# Side-chain swaps in a minibinder against a Bacilli thioredoxin

The target was a protein from Bacilli annotated as a thiol-disulfide isomerase and thioredoxin, with this sequence: MGGITMDAQEQQLTDQEILDAIKTGKKMLFFTAGWCPDCAFIKPVMPEIEAEYDQYDWITVDRDANIKIAQKFGVMGIPSFIALEDGEEIGRFVNGDRKTRQEVEAFVDSIGK

The starting design was a 63-residue helical minibinder: QSILERARDIYYYFFMIDDREEVKEAYRLYYEIRKYLKEGDEEKAREYFRKLKELFLEFLASQ

The predicted pose of the binder on its target:
């Protein structure tokens, strides 16, 4: 039993759990931090976005808890998104600007719905 | 390079450092700079940019 997936209330994964999870399937990494007002702007609608694009397993990467993951992917600003399929990056929306729901949806659509 | 781009680059430097309090402060100053530039208050934006540069120089000196 793989047992790594956590429910929404326990979404803080370790670095190793994230590294293991992204090896297979379709994953969407959501890079964020609790002190980030730009992130707070999109967070209320994230559950709806995640439900809309449920072909992805959405993984929250907290910059402070998972700094090595942010470093590995070269993420220098938040909120940011990186999509992977079977361990291969298939798209990214990475910068320090706040992002609207429409912009995030456009990004995910651009990868191949 | 604009004041906004310069401030962003300093914040991005801190973003990659494993020091939560430094990146939080760098971000706070960067956010204020963005706010005042959007409001057209260049004097306040420059004031916060000086503070961000001071934070950066103090951090480098502490290395």
């Amino acid at each position: 039993m793989g047992g790594i997936t956590m429910d929404a209330q326990e979404q803080q994964l370790t670095d190793q759990e994230i590294l293991d999870a992204i090896k297979t399937g379709k994953k969407m990494l959501f890079f964020t931090a609790g002190w980030c007002p730009d992130c707070a702007f999109i967070k209320p609608v994230m559950p709806e976005i995640e439900a809309e694009y449920d072909q992805y397993d959405w993984i929250t990467v907290d910059r402070d808890a998972n700094i090595k993951i942010a470093q590995k992917f070269g993420v220098m600003g938040i909120p940011s998104f990186i999509a992977l399929e079977d361990g291969e990056e298939i798209g990214r929306f990475v910068n320090g600007d706040r992002k609207t729901r429409q912009e995030v949806e456009a990004f995910v659509d651009s990868i191949g719905k | 390079q604009s004041i906004l781009e310069r401030a962003r680059d300093i914040y991005y430097y801190f973003f990659m450092i494993d020091d939560r309090e430094e990146v939080k402060e760098a971000y706070r100053l960067y956010y204020e700079i963005r706010k005042y530039l959007k409001e057209g208050d260049e004097e306040k934006a420059r004031e916060y940019f000086r503070k961000l540069k001071e934070l950066f120089l103090e951090f480098l000196a502490s290395q």

The site comprised the target's Trp35, Cys36, Pro37 and Asp38, a stretch from Arg63 to Gln71, a loop from Val75 to Ile78, and a loop containing Gly96 and Arg98. The binder's first helix lay against the Val75–Ile78 loop, its second covered Trp35 and Pro37, and the loop joining them passed Arg63 and Ile67.

None of these binders was made or assayed, and all structures and outcomes were computed. Each trial applied one or more swaps to the best design so far, called the template, and was judged against it.

## Trial 1: D19N

The binder's Asp19, in the loop between the first two helices, only grazed the target's Arg63. The D19N variant was predicted to bind less avidly than the template. Asn19 and the backbone of the binder's Phe14 both gained hydrogen bonds to Arg63, but the binder's Asp18 left the target's Ile67. That loss, or the removal of a negative charge near an arginine, may have outweighed the new bonds.

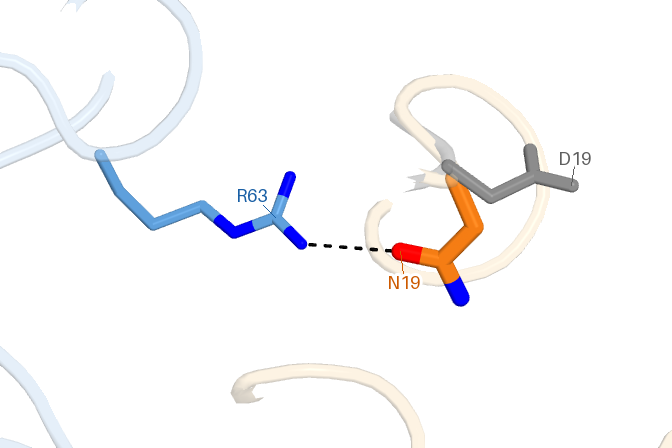
The D19N swap beside Arg63, with the old side chain in gray, the new one in orange and the target in blue. Throughout, dashed lines are the polar contacts of just the one model drawn; the description keeps to bonds found in a majority of the models.

## Trial 2: D19E/R20Y/V23A

Alongside the binder's lightly engaged Asp19, Arg20 on the second helix formed a salt bridge with the target's Asp64, and Val23 rested against the target's Trp35 and Arg63. The computed verdict on D19E/R20Y/V23A was strongly destabilizing for binding. Glu19 remained peripheral, Tyr20 met Trp35 and Asp64 without a salt bridge, and Ala23 hardly reached its partners. The binder's Asp18 again left the target's Ile67. Thinner packing at position 23 was a plausible cause, although no swap could be blamed individually.

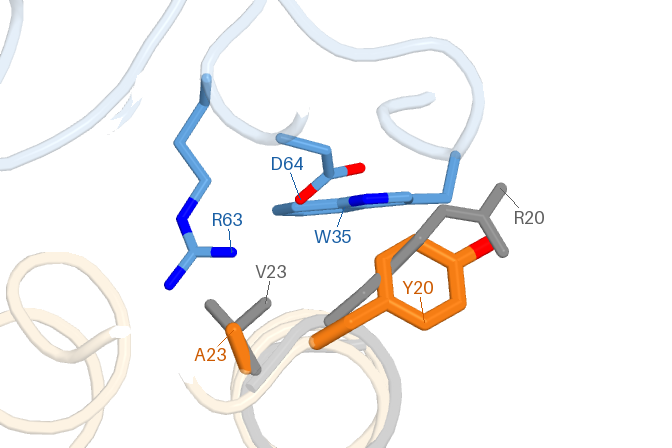
R20Y and V23A near the target's Trp35, Arg63 and Asp64.

## Trial 3: Y27W

Tyr27, on the binder's second helix, covered the target's Trp35, Cys36 and Pro37 and hydrogen-bonded to both the backbone and side chain of Asp38. Y27W was expected to make the binder much looser, and the variant could not be placed reliably on the target. Tryptophan is bulkier and lacks the phenolic hydroxyl, so it probably could not reproduce this combination of close fit and polar bonding.

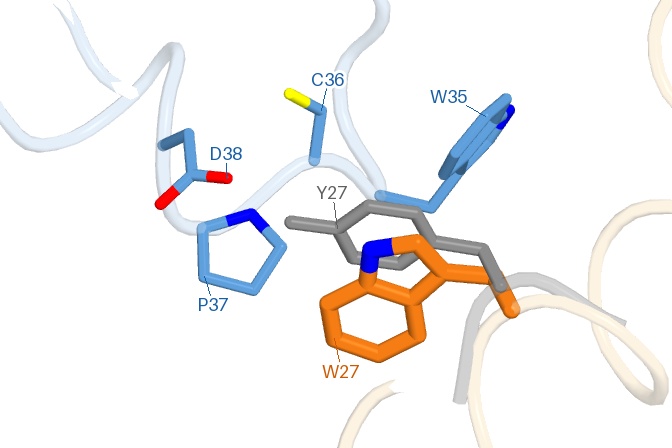
Y27W beside the target's Trp35, Cys36, Pro37 and Asp38.

## Trial 4: R20G

R20G removed the binder side chain that leaned on the target's Asp64 and paired with its charge. Modelling marked this as probably a worse binder. Gly20 made no lasting contact, and the adjoining loop shifted: the binder's Phe14 and Asp18 formed backbone hydrogen bonds to the target's Arg63, Ile17 lost its own, and Asp18 left the target's Ile67. Glycine offered Asp64 nothing and may also have loosened the start of the helix.

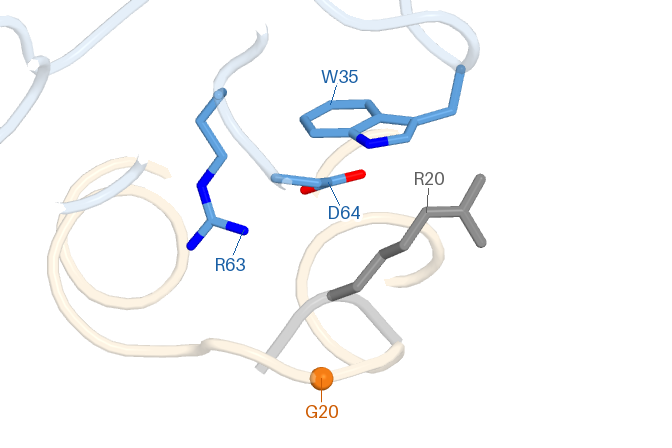
R20G near the target's Trp35, Arg63 and Asp64.

## Trial 5: L55M

Leu55 lay on the binder's third helix and had no persistent contact with the target. The L55M variant was predicted to bind more avidly, and it became the template. Met55 also stayed clear of the target, but the binder's Tyr11 now settled against the target's Gly77. The flexible methionine may have adjusted how the helices fitted together, though any such effect was indirect.

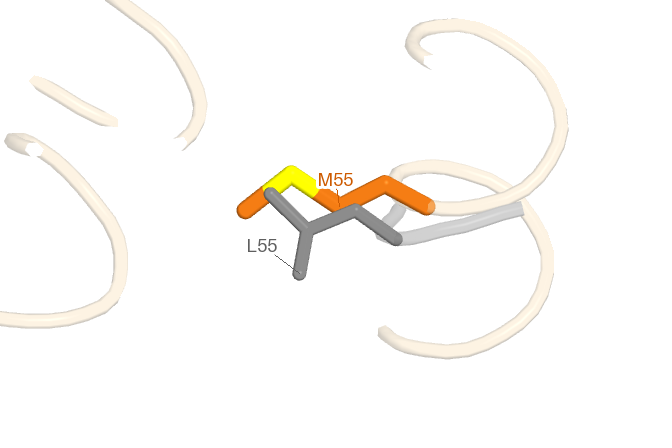
L55M, with no target residue close enough to be drawn.

## Trial 6: D19N

The binder's Asp19, still at the fringe of the target's Arg63, was swapped for asparagine on the Met55 template. The change was computed to be destabilizing for binding. The backbones of Asn19 and the binder's Phe14 bonded to Arg63, and the binder's Phe15 reached the target's Trp35. However, the binder's Arg20 traded its salt bridge for a hydrogen bond to the backbone of the target's Asp64, while Tyr11 and Asp18 lost the target's Gly77 and Ile67, respectively. The new contacts apparently did not repay those displaced.

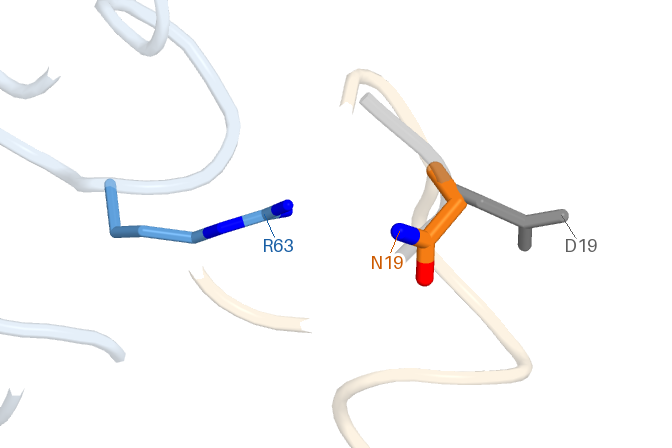
D19N beside the target's Arg63.

## Trial 7: Y12D

Tyr12, on the binder's first helix, lay across the target's Met76, Gly77 and Gly96 and hydrogen-bonded to the Gly96 backbone. Y12D was predicted to loosen binding greatly, and no dependable complex emerged. Glycines leave the backbone exposed as a surface on which a flat ring can rest. A short, charged aspartate could probably neither cover that surface nor reach the hydrogen-bond partner.

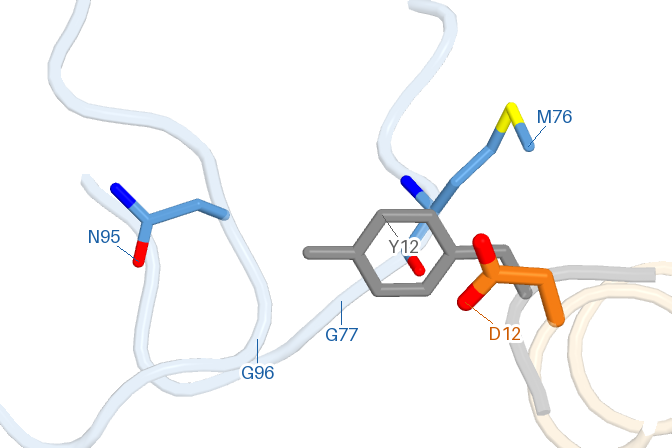
Y12D near the target's Met76, Gly77, Asn95 and Gly96.

## Trial 8: V23S

V23S put a small polar group where the binder's Val23 had nestled against the target's Trp35 and Arg63. The prediction was for a much worse binder. Ser23 hydrogen-bonded to Arg63 but gave up valine's packing. The binder's Tyr11 and Tyr12 also lost the target's Gly77, and Asp18 lost its Ile67 contact. Together with the variant containing Ala23, this suggested that nonpolar bulk here helped to seat the whole binder.

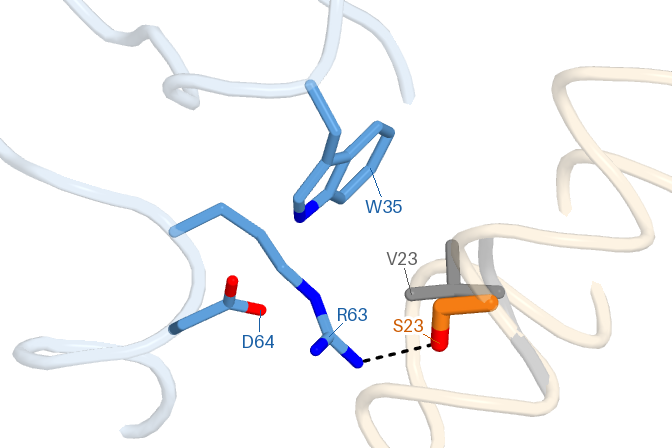
V23S beside the target's Trp35, Arg63 and Asp64.

## Trial 9: Y12H

Y12H placed a smaller aromatic ring at the binder position that spanned the target's Met76, Gly77 and Gly96. The variant was expected to bind far less avidly than the template. His12 retained only Met76, the hydrogen bond to Gly96 disappeared, and the binder's Tyr11 came away from Gly77. Aromatic character alone seemed insufficient without tyrosine's reach.

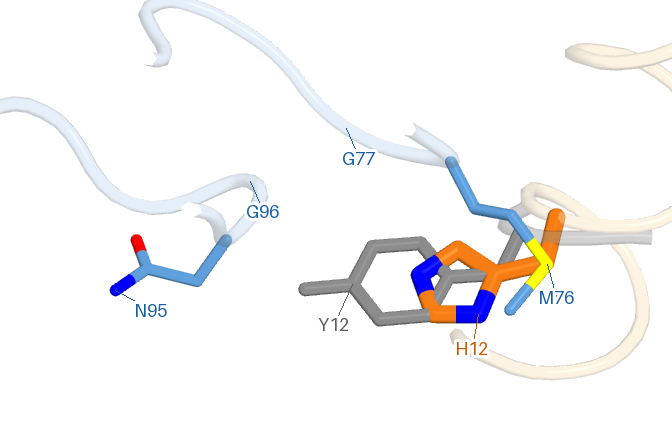
Y12H near the target's Met76, Gly77, Asn95 and Gly96.

## Trial 10: F15E

The binder's Phe15, late in the first helix, sat among the target's Arg63, Val75, Met76, Gly77 and Ile78, and its backbone hydrogen-bonded to Arg63. F15E was computed to be severely destabilizing for binding, leaving the binder without a credible position on the target. Even with an arginine nearby, burying a carboxylate in this largely nonpolar pocket was probably too costly.

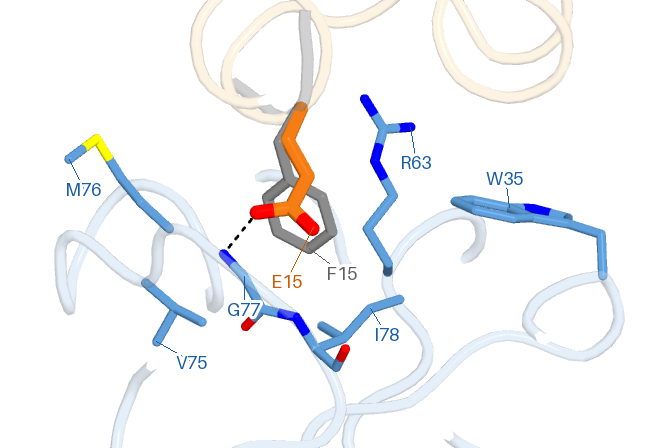
F15E among the target's Trp35, Arg63 and Val75 to Ile78.

## Trial 11: F15W

F15W enlarged the binder ring lodged between the target's Arg63 and the Val75–Ile78 loop. The swap was predicted to make a much looser binder. Trp15 nevertheless kept all of phenylalanine's partners, reached the target's Trp35 and hydrogen-bonded to the Val75 backbone, while the binder's Tyr11 lost Gly77. These contacts did not explain so large a decline, although the bigger ring may have strained the fit.

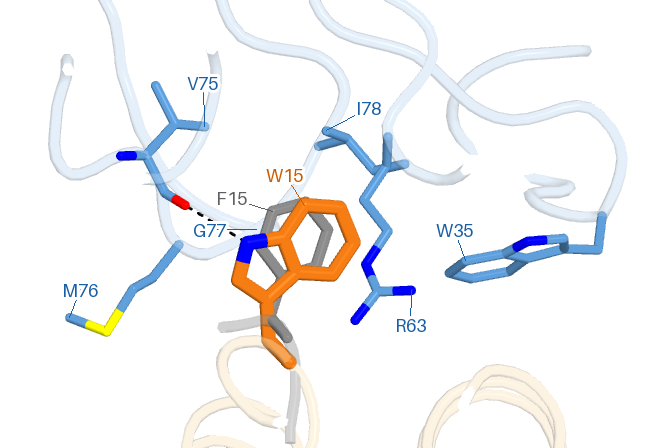
F15W among the target's Trp35, Arg63 and Val75 to Ile78.

## Trial 12: Y11F/F15I/I17Y

In the template, the binder's Tyr11 touched the target's Gly77, Phe15 filled the adjacent pocket, and the loop residue Ile17 made a backbone hydrogen bond to the target's Arg63. Y11F/F15I/I17Y was modelled as probably a far worse binder, and its placement was uncertain. A branched isoleucine may have been a poor substitute for the flat ring at position 15, but the three effects could not be separated.

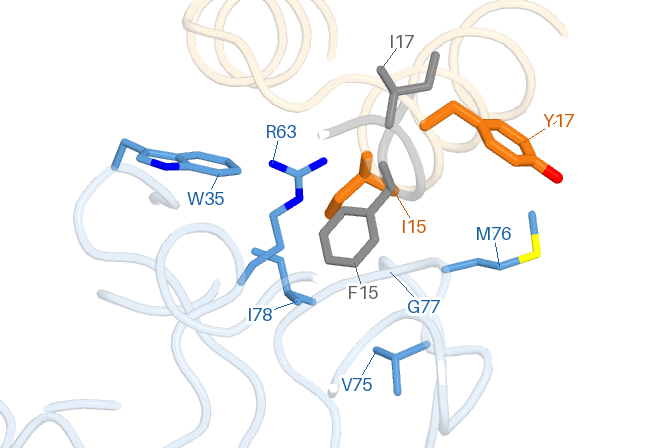
F15I and I17Y near the target's Trp35, Arg63 and Val75 to Ile78.

## Trial 13: D19N/R20T/K35E

The binder's Asp19 skimmed the target's Arg63, Arg20 formed the salt bridge to the target's Asp64, and Lys35, on the second helix, had no regular target partner. The D19N/R20T/K35E variant was predicted to bind more avidly and became the template. Thr20 both touched and hydrogen-bonded to Asp64, Asn19 stayed marginal, and Glu35 made no steady contact.

The salt bridge was therefore dispensable in this setting, perhaps because a short hydroxyl-bearing side chain could serve Asp64 instead. Unlike the variants with D19N alone, this one also preserved the contact between the binder's Asp18 and the target's Ile67. The gain could be credited only to the combination.

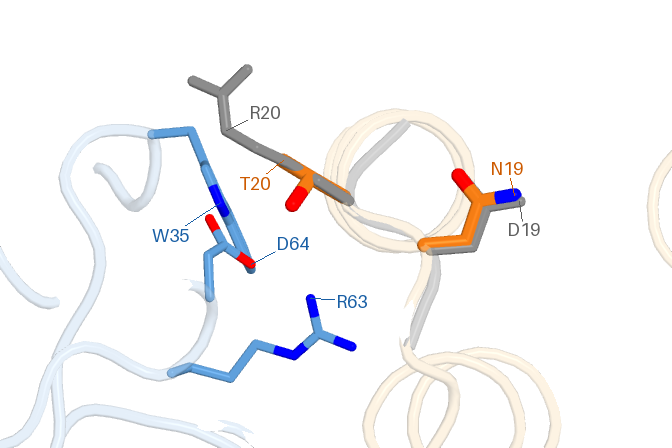
R20T and D19N near the target's Trp35, Arg63 and Asp64.

## Trial 14: Y30W

Tyr30, on the binder's second helix, only brushed the target's Asp97. Y30W was computed to be stabilizing for binding and was carried forward. Trp30 rested against the target's Gly96, and no other contact was lost. The broader ring probably closed a gap at the interface edge, where extra bulk could cover exposed backbone without disturbing an existing fit.

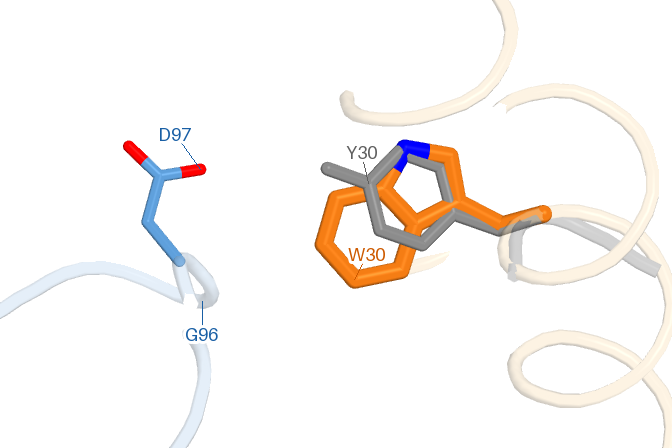
Y30W beside the target's Gly96 and Asp97.

## Trial 15: Y12M

Y12M introduced a flexible nonpolar chain in place of the binder tyrosine that covered the target's Met76, Gly77 and Gly96. It was expected to make the binder looser than the template. Met12 held on to Met76 but lost both glycines and the hydrogen bond to Gly96. As with histidine, contact with Met76 alone appeared unable to replace a ring and hydroxyl linking the two target loops.

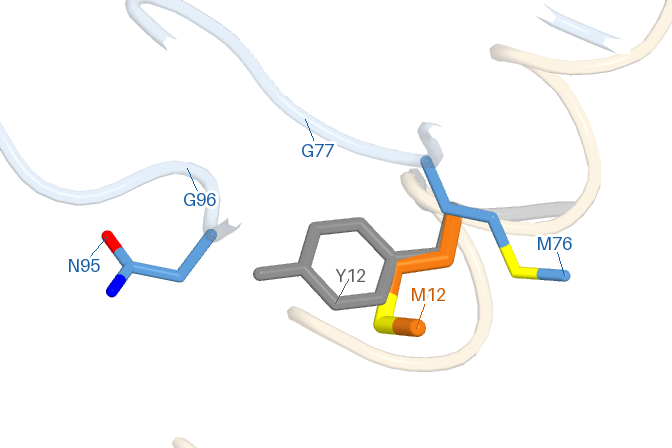
Y12M near the target's Met76, Gly77, Asn95 and Gly96.

## Trial 16: F15Q

F15Q brought a neutral amide into the pocket between the target's Arg63 and Val75–Ile78 loop, previously occupied by the binder's Phe15. The prediction pointed to a worse binder. Gln15 kept the backbone hydrogen bond to Arg63 and added one through its side chain, but it packed only against Met76. The extra polar bond probably could not compensate for leaving much of the pocket unfilled.

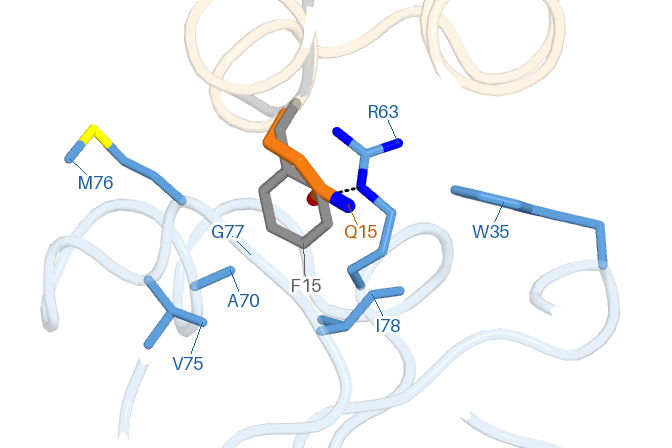
F15Q near the target's Trp35, Arg63, Ala70 and Val75 to Ile78.

## Trial 17: Y12F/F15Y/R34Y

The binder's Tyr12 hydrogen-bonded to the target's Gly96, and Phe15 occupied the pocket. Its Arg34, on the second helix, formed a salt bridge with the target's Asp38 while lying near the like-charged Arg98. The Y12F/F15Y/R34Y variant was predicted to bind far less avidly, and no trustworthy arrangement was found. The swaps removed a bonding hydroxyl, added another to a nonpolar pocket and eliminated a charge pair. Any of these could have outweighed relief from the repulsion with Arg98.

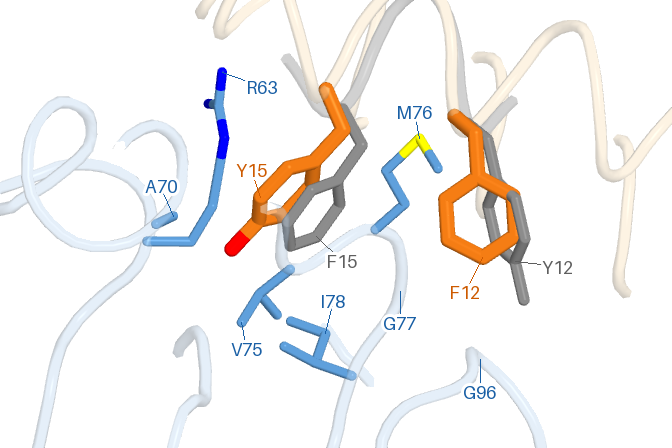
F15Y and Y12F, with the variant laid onto the earlier design's pose, near the target's Arg63, Val75 to Ile78 and Gly96.

## Trial 18: F59R

Phe59, near the end of the binder's third helix, did not consistently touch the target. F59R was computed to be about neutral for binding, and the template was retained. Arg59 likewise stayed out of the interface, which probably explained why such a large chemical change mattered so little.

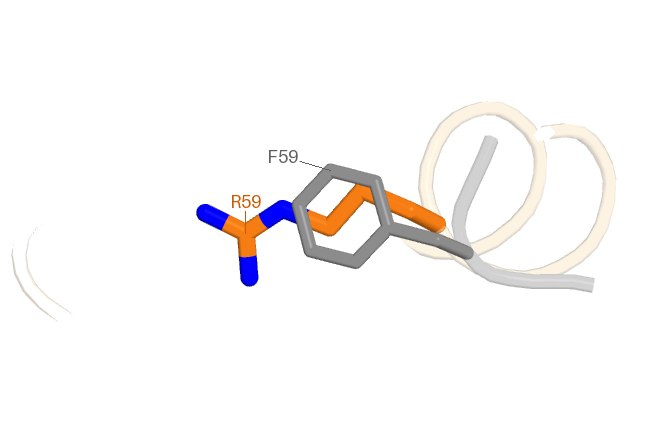
F59R, with no target residue near enough to be drawn.

## Trial 19: D18E

D18E lengthened the binder's loop residue Asp18, which leaned against the target's Ile67, without altering its charge. The swap was predicted to give a looser binder. Glu18 still met Ile67, so the contacts offered no explanation. The shorter aspartate may simply have suited the shape of the loop.

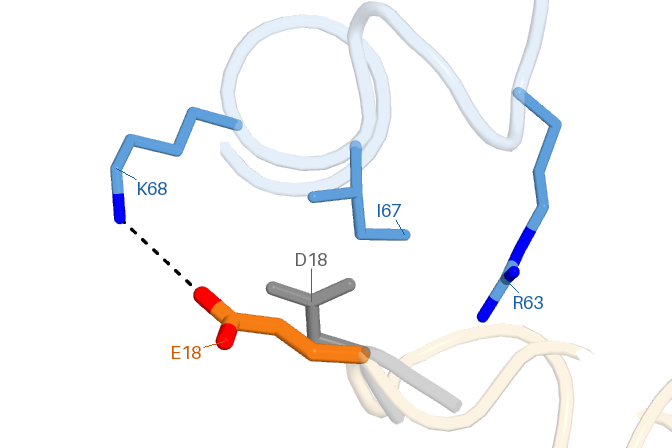
D18E near the target's Arg63, Ile67 and Lys68.

## The final design

The best design, from trial 14, carried D19N/R20T/Y30W/K35E/L55M: QSILERARDIYYYFFMIDNTEEVKEAYRLWYEIREYLKEGDEEKAREYFRKLKEMFLEFLASQ

It was predicted to bind far better than the starting design, and its interface was modelled with confidence. The original core remained, with the binder's Thr20 now meeting the target's Asp64, Trp30 covering Gly96, Tyr11 touching Gly77 and Tyr31 hydrogen-bonding to Arg98.

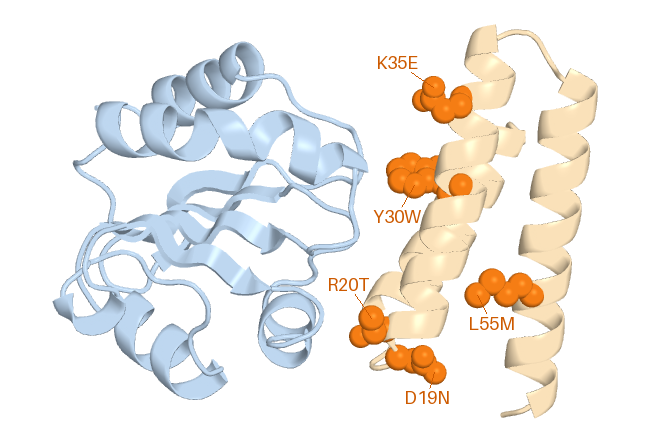
The whole final complex, with the target in pale blue, the binder in pale orange and the side chains that differ from the start as orange spheres.

## What the predictions favor against this target

The predictions favored three closely fitted aromatic residues on the binder. Position 12 called for tyrosine, spanning the target's Met76 and Gly77 and bonding to the Gly96 backbone. Position 15 called for phenylalanine, in the pocket between the target's Arg63 and Val75–Ile78 loop. Position 27 called for tyrosine, covering the target's Trp35 to Pro37 and bonding to Asp38. Binder position 23 also did best with valine's nonpolar bulk against the target's Trp35 and Arg63.

Around this core, the models favored tryptophan at binder position 30 over the target's Gly96, aspartate at 18 beside Ile67, and a side chain at 20 able to bond with Asp64. Threonine at 20 and asparagine at 19 were supported only together with Glu35, and methionine at 55 seemed to help indirectly.

The changes to avoid were charged or smaller side chains at binder positions 12 and 15, larger rings at 15 and 27, a small polar residue at 23, and glycine at 20. Added hydrogen bonds were repeatedly a poor guide to predicted affinity when they came at the expense of established packing.